# Shaping a minibinder against SepF

A lone tryptophan sits in a loop of the cell division protein SepF from a Candidatus Bathyarchaeota archaeon, beside strands rich in leucine and isoleucine. This surface is the target of an 87-residue helical minibinder. All structures and outcomes here come from prediction, and none from a binding experiment.

Target sequence: MTNPDLGRLIEKLISKRREKAEVKTEEQKGGEQMPPTNMYPPASSKIYLRALSLHSLDDLEKIKSEVKSGNILIIKVEPLAEKSIEDVKRAISELSEFVESIGGDIARLGEERIVLTPPNVQIWKEKSPTTTSTVPT

Starting binder: SEERIKQIVRSALEAADQEEDFEGFAKDFTTFMVSLANTEERALEMLRASQEILNSGPLSERQRKLLEEQIEGLKEVLREEFGYSFN

Backbone model:
């Protein structure tokens, strides 16, 4: 009884939030041709990966604290989705807003999980097609 | 960097030992690592880092399985996306 609709919901919610964030940050594109070098390796912190399950909205505080500490979190959302799909929507919205505020990232991970990353970890969201003209042969 | 990749992998191995849904976690962790392998060089770096950990110390059965699944996922990326062969 895997919930493929949950994964699609998660992806839709994250994609929608990401589009709004782009609109708000489009001012950057004008004056600064700056590449994302501000994300050079802040080797000062150790990066740990934590696995958590989201059982209620009360869990969000701990999740935010872990990511703020520089950890990667893989979070199983399915327990909350079994109780309340509306709470899943709130959780993803709040977590998306949080990672945006610290410069981190959020993405769908499989059918029942999400990943949250601190600012110095970049996630390949979708494989870009071969706009590269690199022909190896 | 390879050392940051090793840090991430090692902590995932520890999380795997505590995970109640290990098989789901292992699959989803592999998906995450594949999502970081966005260039040929990154995929090779990640593959090498994972192989070094596999070979370097005592691992629980879950940790070994997680690493082997991750390595296979990275090899698949290299095969499908970048044309590598593995025997």
């Amino acid at each position: 009884m895997t919930n493929p609709d949950l994964g699609r919901l998660i992806e839709k919610l994250i994609s929608k939030r990401r589009e709004k964030a782009e609109v708000k940050t489009e001012e950057q594109k004008g004056g600064e041709q700056m590449p994302p070098t501000n994300m050079y390796p802040p080797a000062s912190s150790k990066i740990y990966l934590r696995a958590l399950s989201l059982h209620s909205l009360d869990d969000l505080e701990k999740i935010k604290s872990e990511v703020k500490s520089g950890n990667i979190l893989i979070i199983k959302v399915e327990p909350l989705a079994e109780k309340s799909i509306e709470d899943v929507k709130r959780a993803i919205s709040e977590l998306s807003e949080f990672v945006e505020s610290i410069g981190g990232d959020i993405a769908r991970l499989g059918e029942e999980r999400i990943v949250l990353t601190p600012p110095n970890v970049q996630i390949w969201k979708e494989k870009s097609p071969t706009t590269t003209s690199t022909v190896p042969t | 960097s390879e050392e940051r990749i090793k840090q991430i992998v090692r902590s995932a191995l520890e999380a795997a030992d505590q995970e109640e849904d290990f098989e789901g976690f292992a699959k989803d962790f592999t998906t995450f690592m594949v999502s970081l392998a966005n260039t040929e060089e990154r995929a090779l770096e990640m593959l090498r880092a994972s192989q070094e950990i596999l070979n370097s110390g005592p691992l629980s059965e879950r940790q070994r399985k997680l690493l082997e699944e991750q390595i296979e996922g990275l090899k698949e990326v290299l095969r499908e996306e970048f044309g590598y062969s593995f025997n």

The binder's first helix lies along target residues Lys46 to Leu49. Its second helix covers the target's Leu49, Ile72, Ile74 and Leu109 and reaches the tryptophan, Trp124, while acidic binder residues pair with target Arg113. Each mutant is made from the running best, initially this starting design, and compared with it.

## 1. R4Y and F25E

In the binder's first helix, Arg4 rests against target Ile47; in its second, Phe25 covers target Ala51 and Ile74. Predicted affinity falls sharply with these mutations, and the mutant cannot be placed reliably. Putting a carboxylate on a nonpolar patch is a plausible cause, although Tyr4 may contribute.

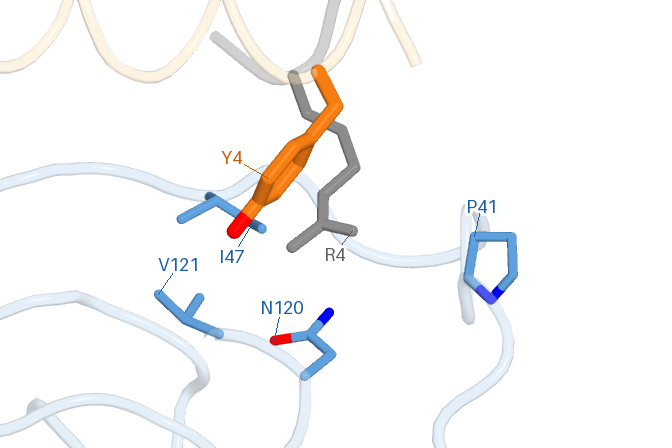
R4Y overlaid on the earlier pose near target Ile47, Asn120 and Val121, with the old side chain gray, the new one orange and target residues blue. These views use one predicted model apiece and draw its polar contacts as dashes; some don't hold up in repeat predictions, and the text doesn't count them.

## 2. N38D and E81F

The binder's loop residue Asn38 touches target Trp124, and Glu81 in the fourth helix grazes target Lys127. Predicted binding is essentially unchanged, so neither mutation is kept. Asp38 still meets the tryptophan, while Phe81 finds no lasting partner, suggesting that it lies outside the working interface.

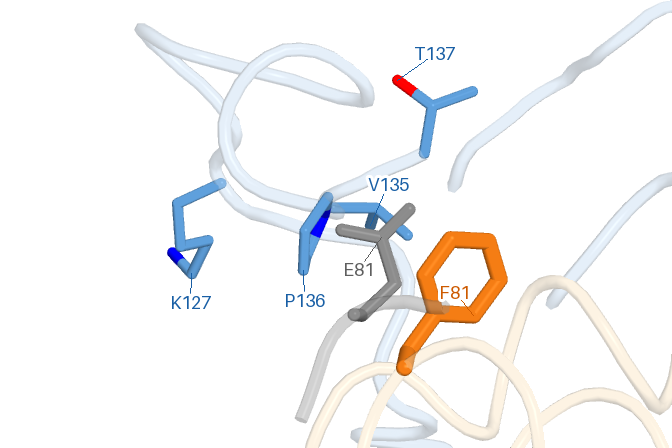
E81F with target Lys127, Val135, Pro136 and Thr137.

## 3. E19Y and N38L

Both mutations fall in binder loops, where Glu19 forms a salt bridge with target Arg113 and Asn38 contacts target Trp124. The mutant is a much poorer predicted binder. No dependable pose emerges; one or both loops may accommodate a more hydrophobic residue badly, but the effects cannot be separated.

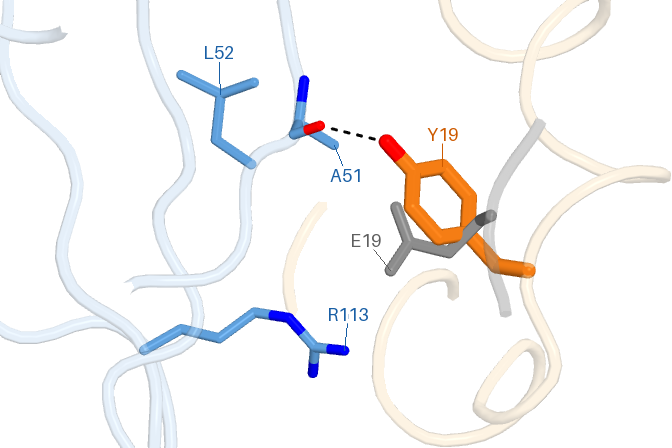
E19Y with target Ala51, Leu52 and Arg113.

## 4. D21N and L36P

Binder Asp21, in a loop, pairs with target Lys76 and Arg113 near the like-charged Glu112. Leu36, in the second helix, brushes target Val121 to Ile123. The mutations are predicted to diminish binding greatly, leaving the pose uncertain. Proline lacks the amide hydrogen that a helix needs, and neutralizing Asp21 may add to the cost.

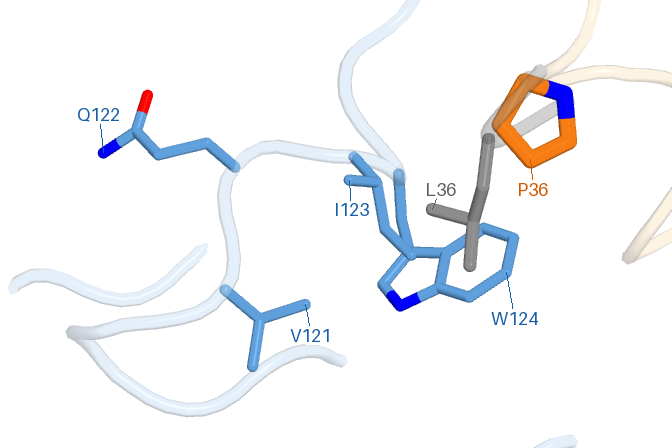
L36P with target Val121, Gln122, Ile123 and Trp124.

## 5. E19Q and L36V

This mutant neutralizes binder Glu19, a partner of target Arg113, and shortens Leu36, which skims target Val121 to Ile123. Predicted affinity holds steady, and the starting design stays. Gln19 only grazes target Ala51 and Arg113, while Val36 meets target Trp124. Apparently neither this salt bridge nor the leucine is essential.

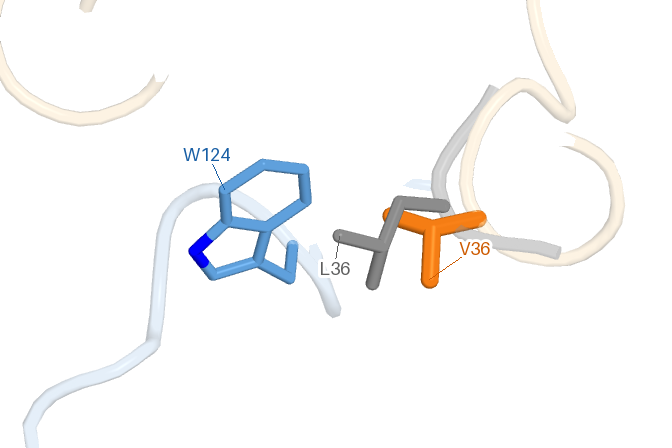
L36V beside target Trp124, with the old binder overlaid on the new pose.

## 6. F22L and S35W

In the binder's second helix, Phe22 has no stable target contact, and Ser35 makes a backbone-to-backbone hydrogen bond with target Trp124. Predicted affinity rises, and this mutant becomes the running best.

Trp35 keeps the bond and spreads over target Ala107, Leu109, Ile123 and Lys125. Elsewhere, binder Phe32 gains target Ile123, although binder Asp21 loses its bridge to Arg113. The indole probably helps by burying surface that serine cannot reach. Leu22 remains off the interface, but an indirect contribution is possible.

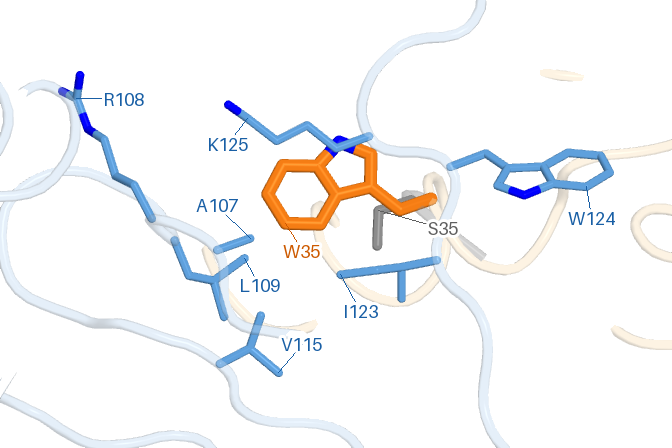
S35W with target Ala107, Leu109, Ile123, Trp124 and Lys125.

## 7. I8V and N38Y

Ile8, in the binder's first helix, nestles among target Ile47, Leu49 and Ile72, while Asn38 lies against target Trp124. The mutant is a comparable predicted binder and is set aside. Both new residues retain their partners, so the smaller valine seems sufficient, and the added ring brings no evident benefit.

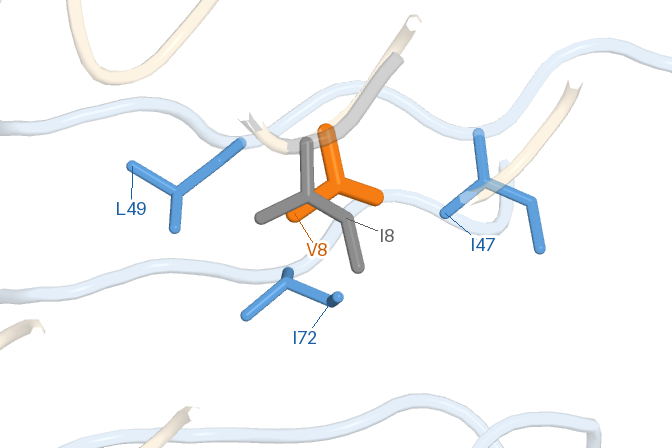
I8V with target Ile47, Leu49 and Ile72.

## 8. I8L and V34A

Binder Ile8 touches target Ile47, Leu49 and Ile72, whereas Val34 in the second helix has no regular target partner. Predicted affinity scarcely moves, and the running best stands. Leu8 gives up Ile47 but holds the other two, which may be enough hydrophobic cover. Ala34 stays clear of the target.

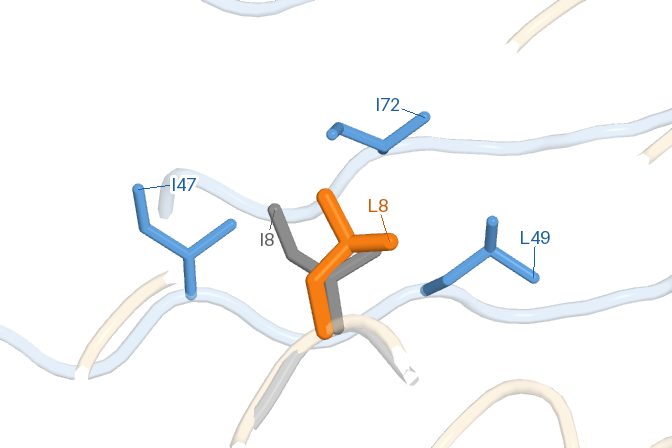
I8L with target Ile47, Leu49 and Ile72.

## 9. D28Y and L36F

In the binder's second helix, Asp28 lies against target Leu109 and forms a salt bridge with target Arg113; Leu36 now contacts target Ile123. A steep fall in predicted affinity follows, with no trustworthy pose. The lost charge pair could be responsible, as could crowding by either new ring.

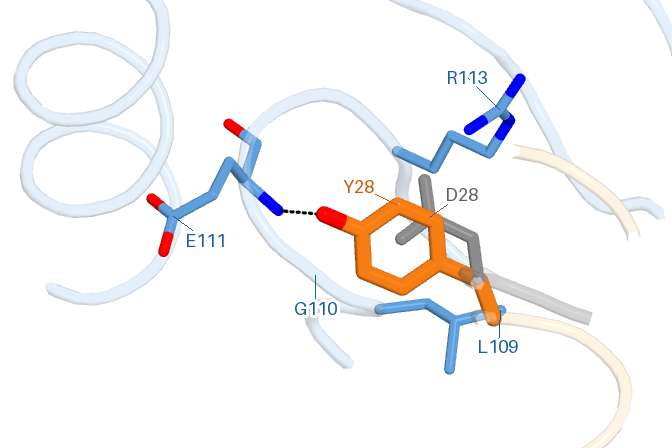
D28Y with target Leu109, Gly110, Glu111 and Arg113.

## 10. R4A and I8L

Binder Arg4 and Ile8 both touch target Ile47, and Ile8 also reaches target Leu49 and Ile72. This mutant is a poorer predicted binder. Ala4 makes no lasting contact, and Leu8 retains only Leu49. Because I8L is tolerated in mutant 8, removal of the long arginine side chain is the likelier cause, perhaps compounded by both positions leaving Ile47.

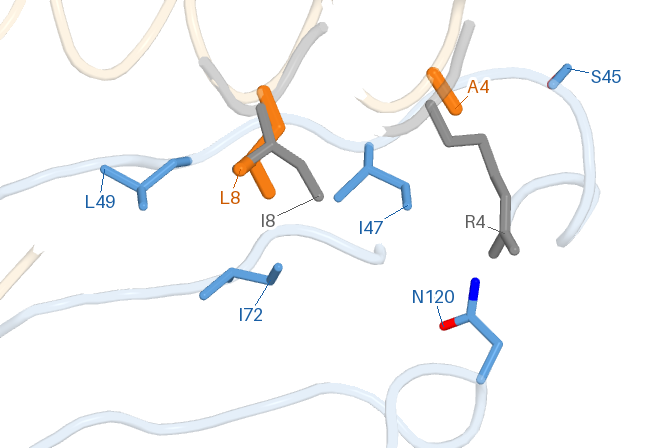
R4A and I8L with target Ser45, Ile47, Leu49 and Ile72.

## 11. Q7Y and N38K

Gln7, in the binder's first helix, leans on target Lys46 and hydrogen-bonds to the backbone of target Ile47. Asn38 adjoins target Trp124. Together the mutations are predicted to boost binding, and both enter the running best.

Tyr7 gives up glutamine's hydrogen bond but contacts both Lys46 and Tyr48 of the target, and binder Ile8 gains a backbone bond to Ile47. Lys38 stays against Trp124. Broader aromatic packing plausibly seats the first helix better, although the lysine's share is not isolated.

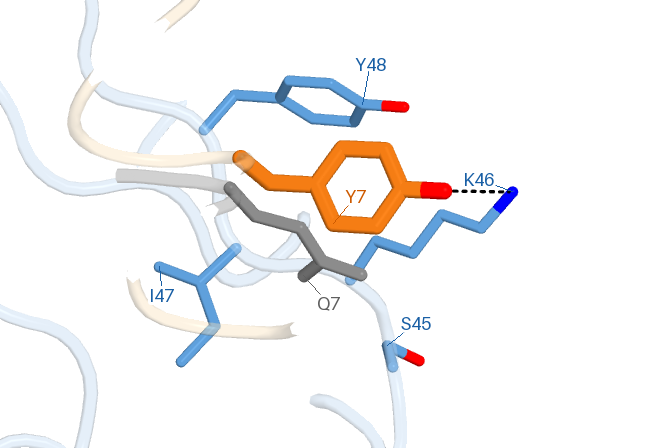
Q7Y with target Lys46, Ile47 and Tyr48.

## 12. S11Q and K38H

Ser11, in the binder's first helix, fits against target Tyr48 and Leu49 and hydrogen-bonds to the latter's backbone. Lys38 touches target Trp124. Predicted affinity falls a long way. Both replacements keep these contacts, but binder Ile8 loses its packing and bond with target Ile47, and Phe32 loses target Thr117. The longer glutamine may nudge the helix out of position.

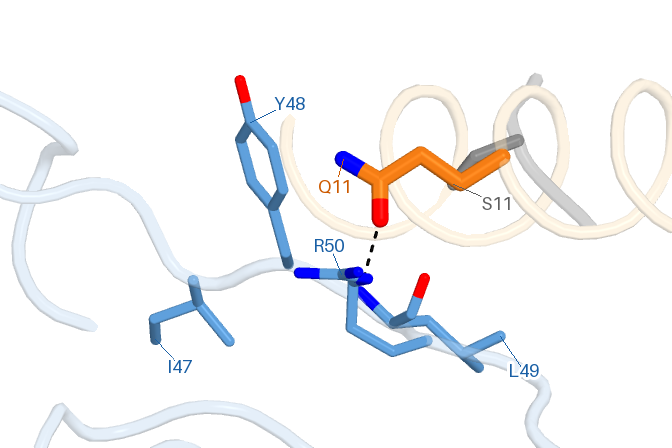
S11Q with target Ile47, Tyr48, Leu49 and Arg50.

## 13. F32L and K38H

Phe32, in the binder's second helix, reaches target Leu49, Ile72, Leu109, Val115, Thr117 and Ile123, while Lys38 meets target Trp124. Predicted binding stays level, and neither mutation is adopted. Leu32 touches target Ile74, Leu109 and Val115, and binder Leu36 picks up Ile123, perhaps compensating. His38 remains on Trp124, and its tolerance here points to S11Q as the liability in mutant 12.

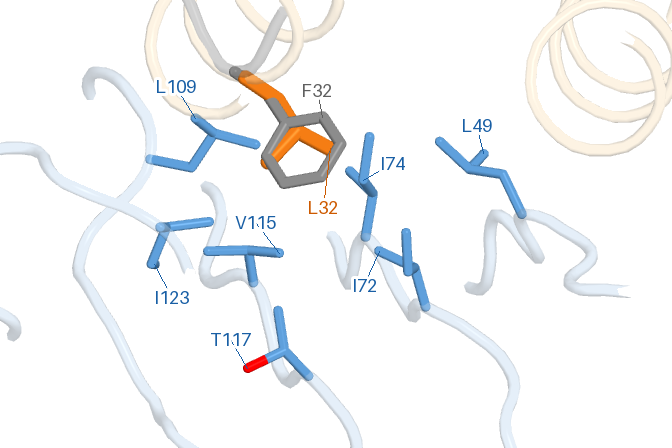
F32L with target Leu49, Ile72, Ile74, Leu109 and Val115.

## 14. S11Q and W35L

Binder Ser11 bonds to the backbone of target Leu49, and Trp35 covers target Leu109 and Ile123 to Lys125. The result is a far poorer predicted binder. Gln11 loses that bond, Leu35 keeps only its backbone link to target Trp124, and binder Ile8 parts from target Ile47 and Leu49. Crowding at position 11 and lost packing at 35 may both matter.

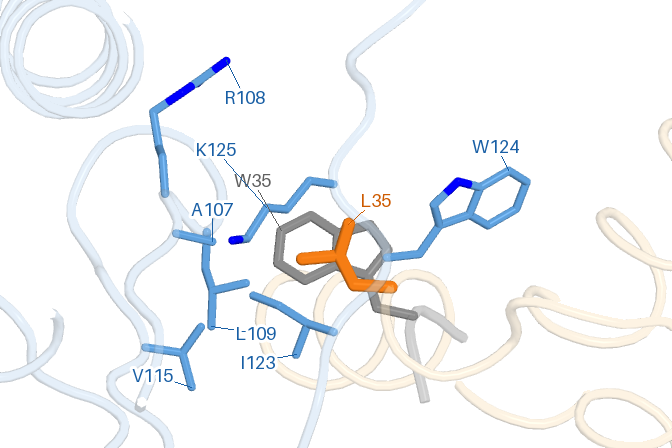
W35L with target Leu109, Ile123, Trp124 and Lys125.

## 15. K38H and E81V

Binder Lys38 rests on target Trp124, while Glu81 now has no persistent target contact. Predicted affinity is about the same, and the running best is retained. His38 keeps the tryptophan contact and Val81 gains none, consistent with two permissive positions.

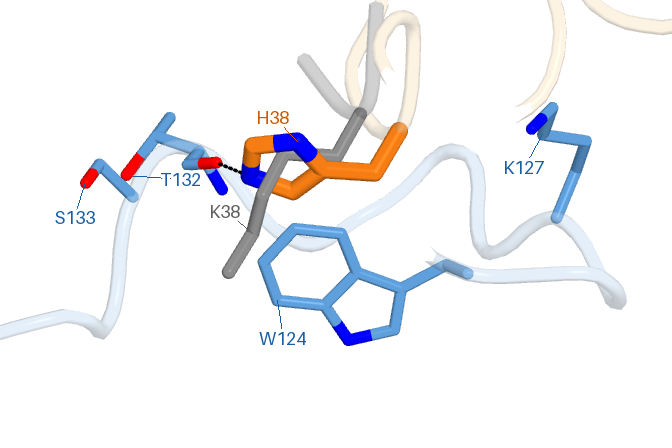
K38H with target Trp124, Lys127, Thr132 and Ser133.

## 16. R4N and A15S

In the binder's first helix, Arg4 touches target Ile47 and now bonds to the backbone of target Ala43; Ala15 grazes target Ala51. The pair is predicted to diminish binding. Asn4 bonds instead to the backbones of target Ser45 and Ile47, Ser15 still grazes Ala51, and binder Ile8 loses its bond to Ile47. Asparagine's shorter reach or serine's weaker helix preference may outweigh the new bonds.

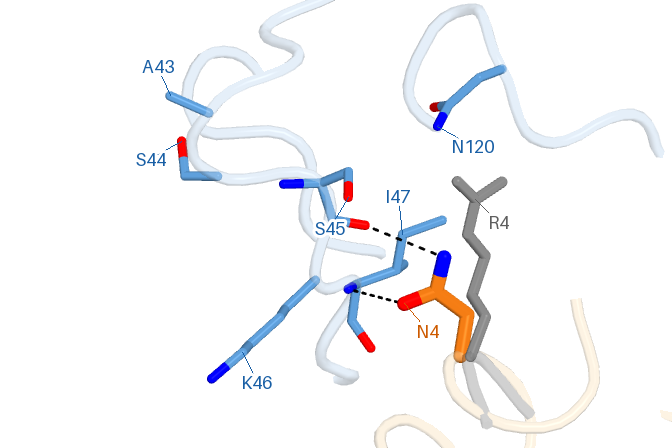
R4N with target Ala43, Ser45 and Ile47.

## 17. Y7I and A15G

Binder Tyr7 lies across target Lys46 and Tyr48, and Ala15 just reaches target Ala51. Predicted affinity falls. Ile7 keeps both partners, but Gly15 has none, and binder Ile8 separates from target Ile47. A flexible glycine or the loss of the flat ring could loosen the first helix's fit.

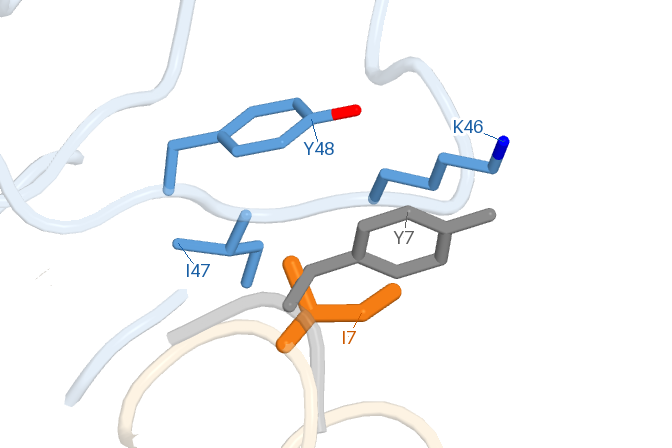
Y7I with target Lys46, Ile47 and Tyr48.

## 18. R4Q and F32Y

Binder Arg4 spans target Ala43 and Ile47, and Phe32 occupies the hydrophobic center around target Leu49, Ile72 and Val115. These mutations are predicted to diminish binding severely. Gln4 contacts target Lys46 and Ile47 but misses Ala43, and Tyr32 loses target Leu49 and Ile123. Binder Ile8 and Trp35 both lose their backbone bonds to the target. A hydroxyl may be costly in this nonpolar setting, although R4Q could share the blame.

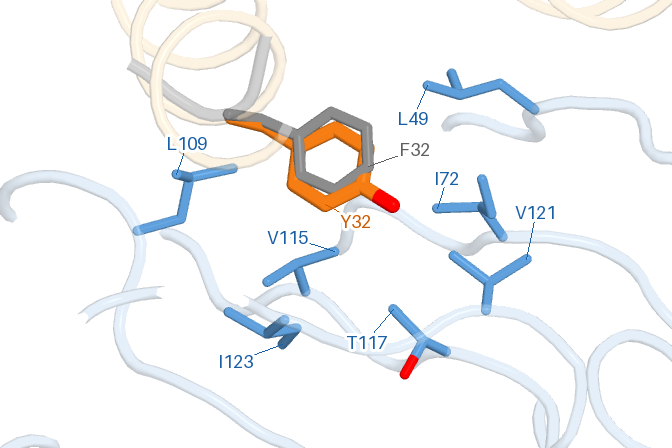
F32Y with target Leu49, Ile72, Leu109, Val115 and Ile123.

## What the predictions favor

The best design overall is mutant 11, which carries Q7Y, F22L, S35W and N38K. It is a better predicted binder than the start, and its interface is modelled with confidence.

Final binder: SEERIKYIVRSALEAADQEEDLEGFAKDFTTFMVWLAKTEERALEMLRASQEILNSGPLSERQRKLLEEQIEGLKEVLREEFGYSFN

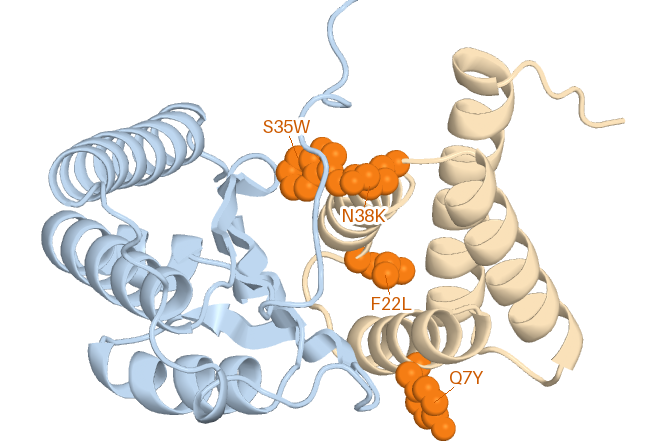
The final complex, with the target pale blue, the binder pale orange and side chains that differ from the start as orange spheres.

The predictions favor a hydrophobic center, formed by binder positions 8, 25, 29 and 32, over the target's strands. Position 8 accepts isoleucine, valine or leucine, and position 32 phenylalanine or leucine. Aromatic residues appear to extend this center on either side: Tyr7 against target Lys46 and Tyr48, and Trp35 against the target's Trp124 loop. Each arrives with a second mutation, so its individual benefit is inferred.

Around this center, the favored binder keeps a long arginine at 4, a small serine at 11, alanine at 15 and an aspartate at 28 facing target Arg113. Positions 38 and 81 are comparatively forgiving. Glutamine at 11 is the best-supported residue to avoid, and every mutant that replaces Arg4 is also a poorer predicted binder. More tentatively, the predictions disfavor charge at 25, tyrosine at 19, 28 or 32, and proline or glycine within the contacting helices.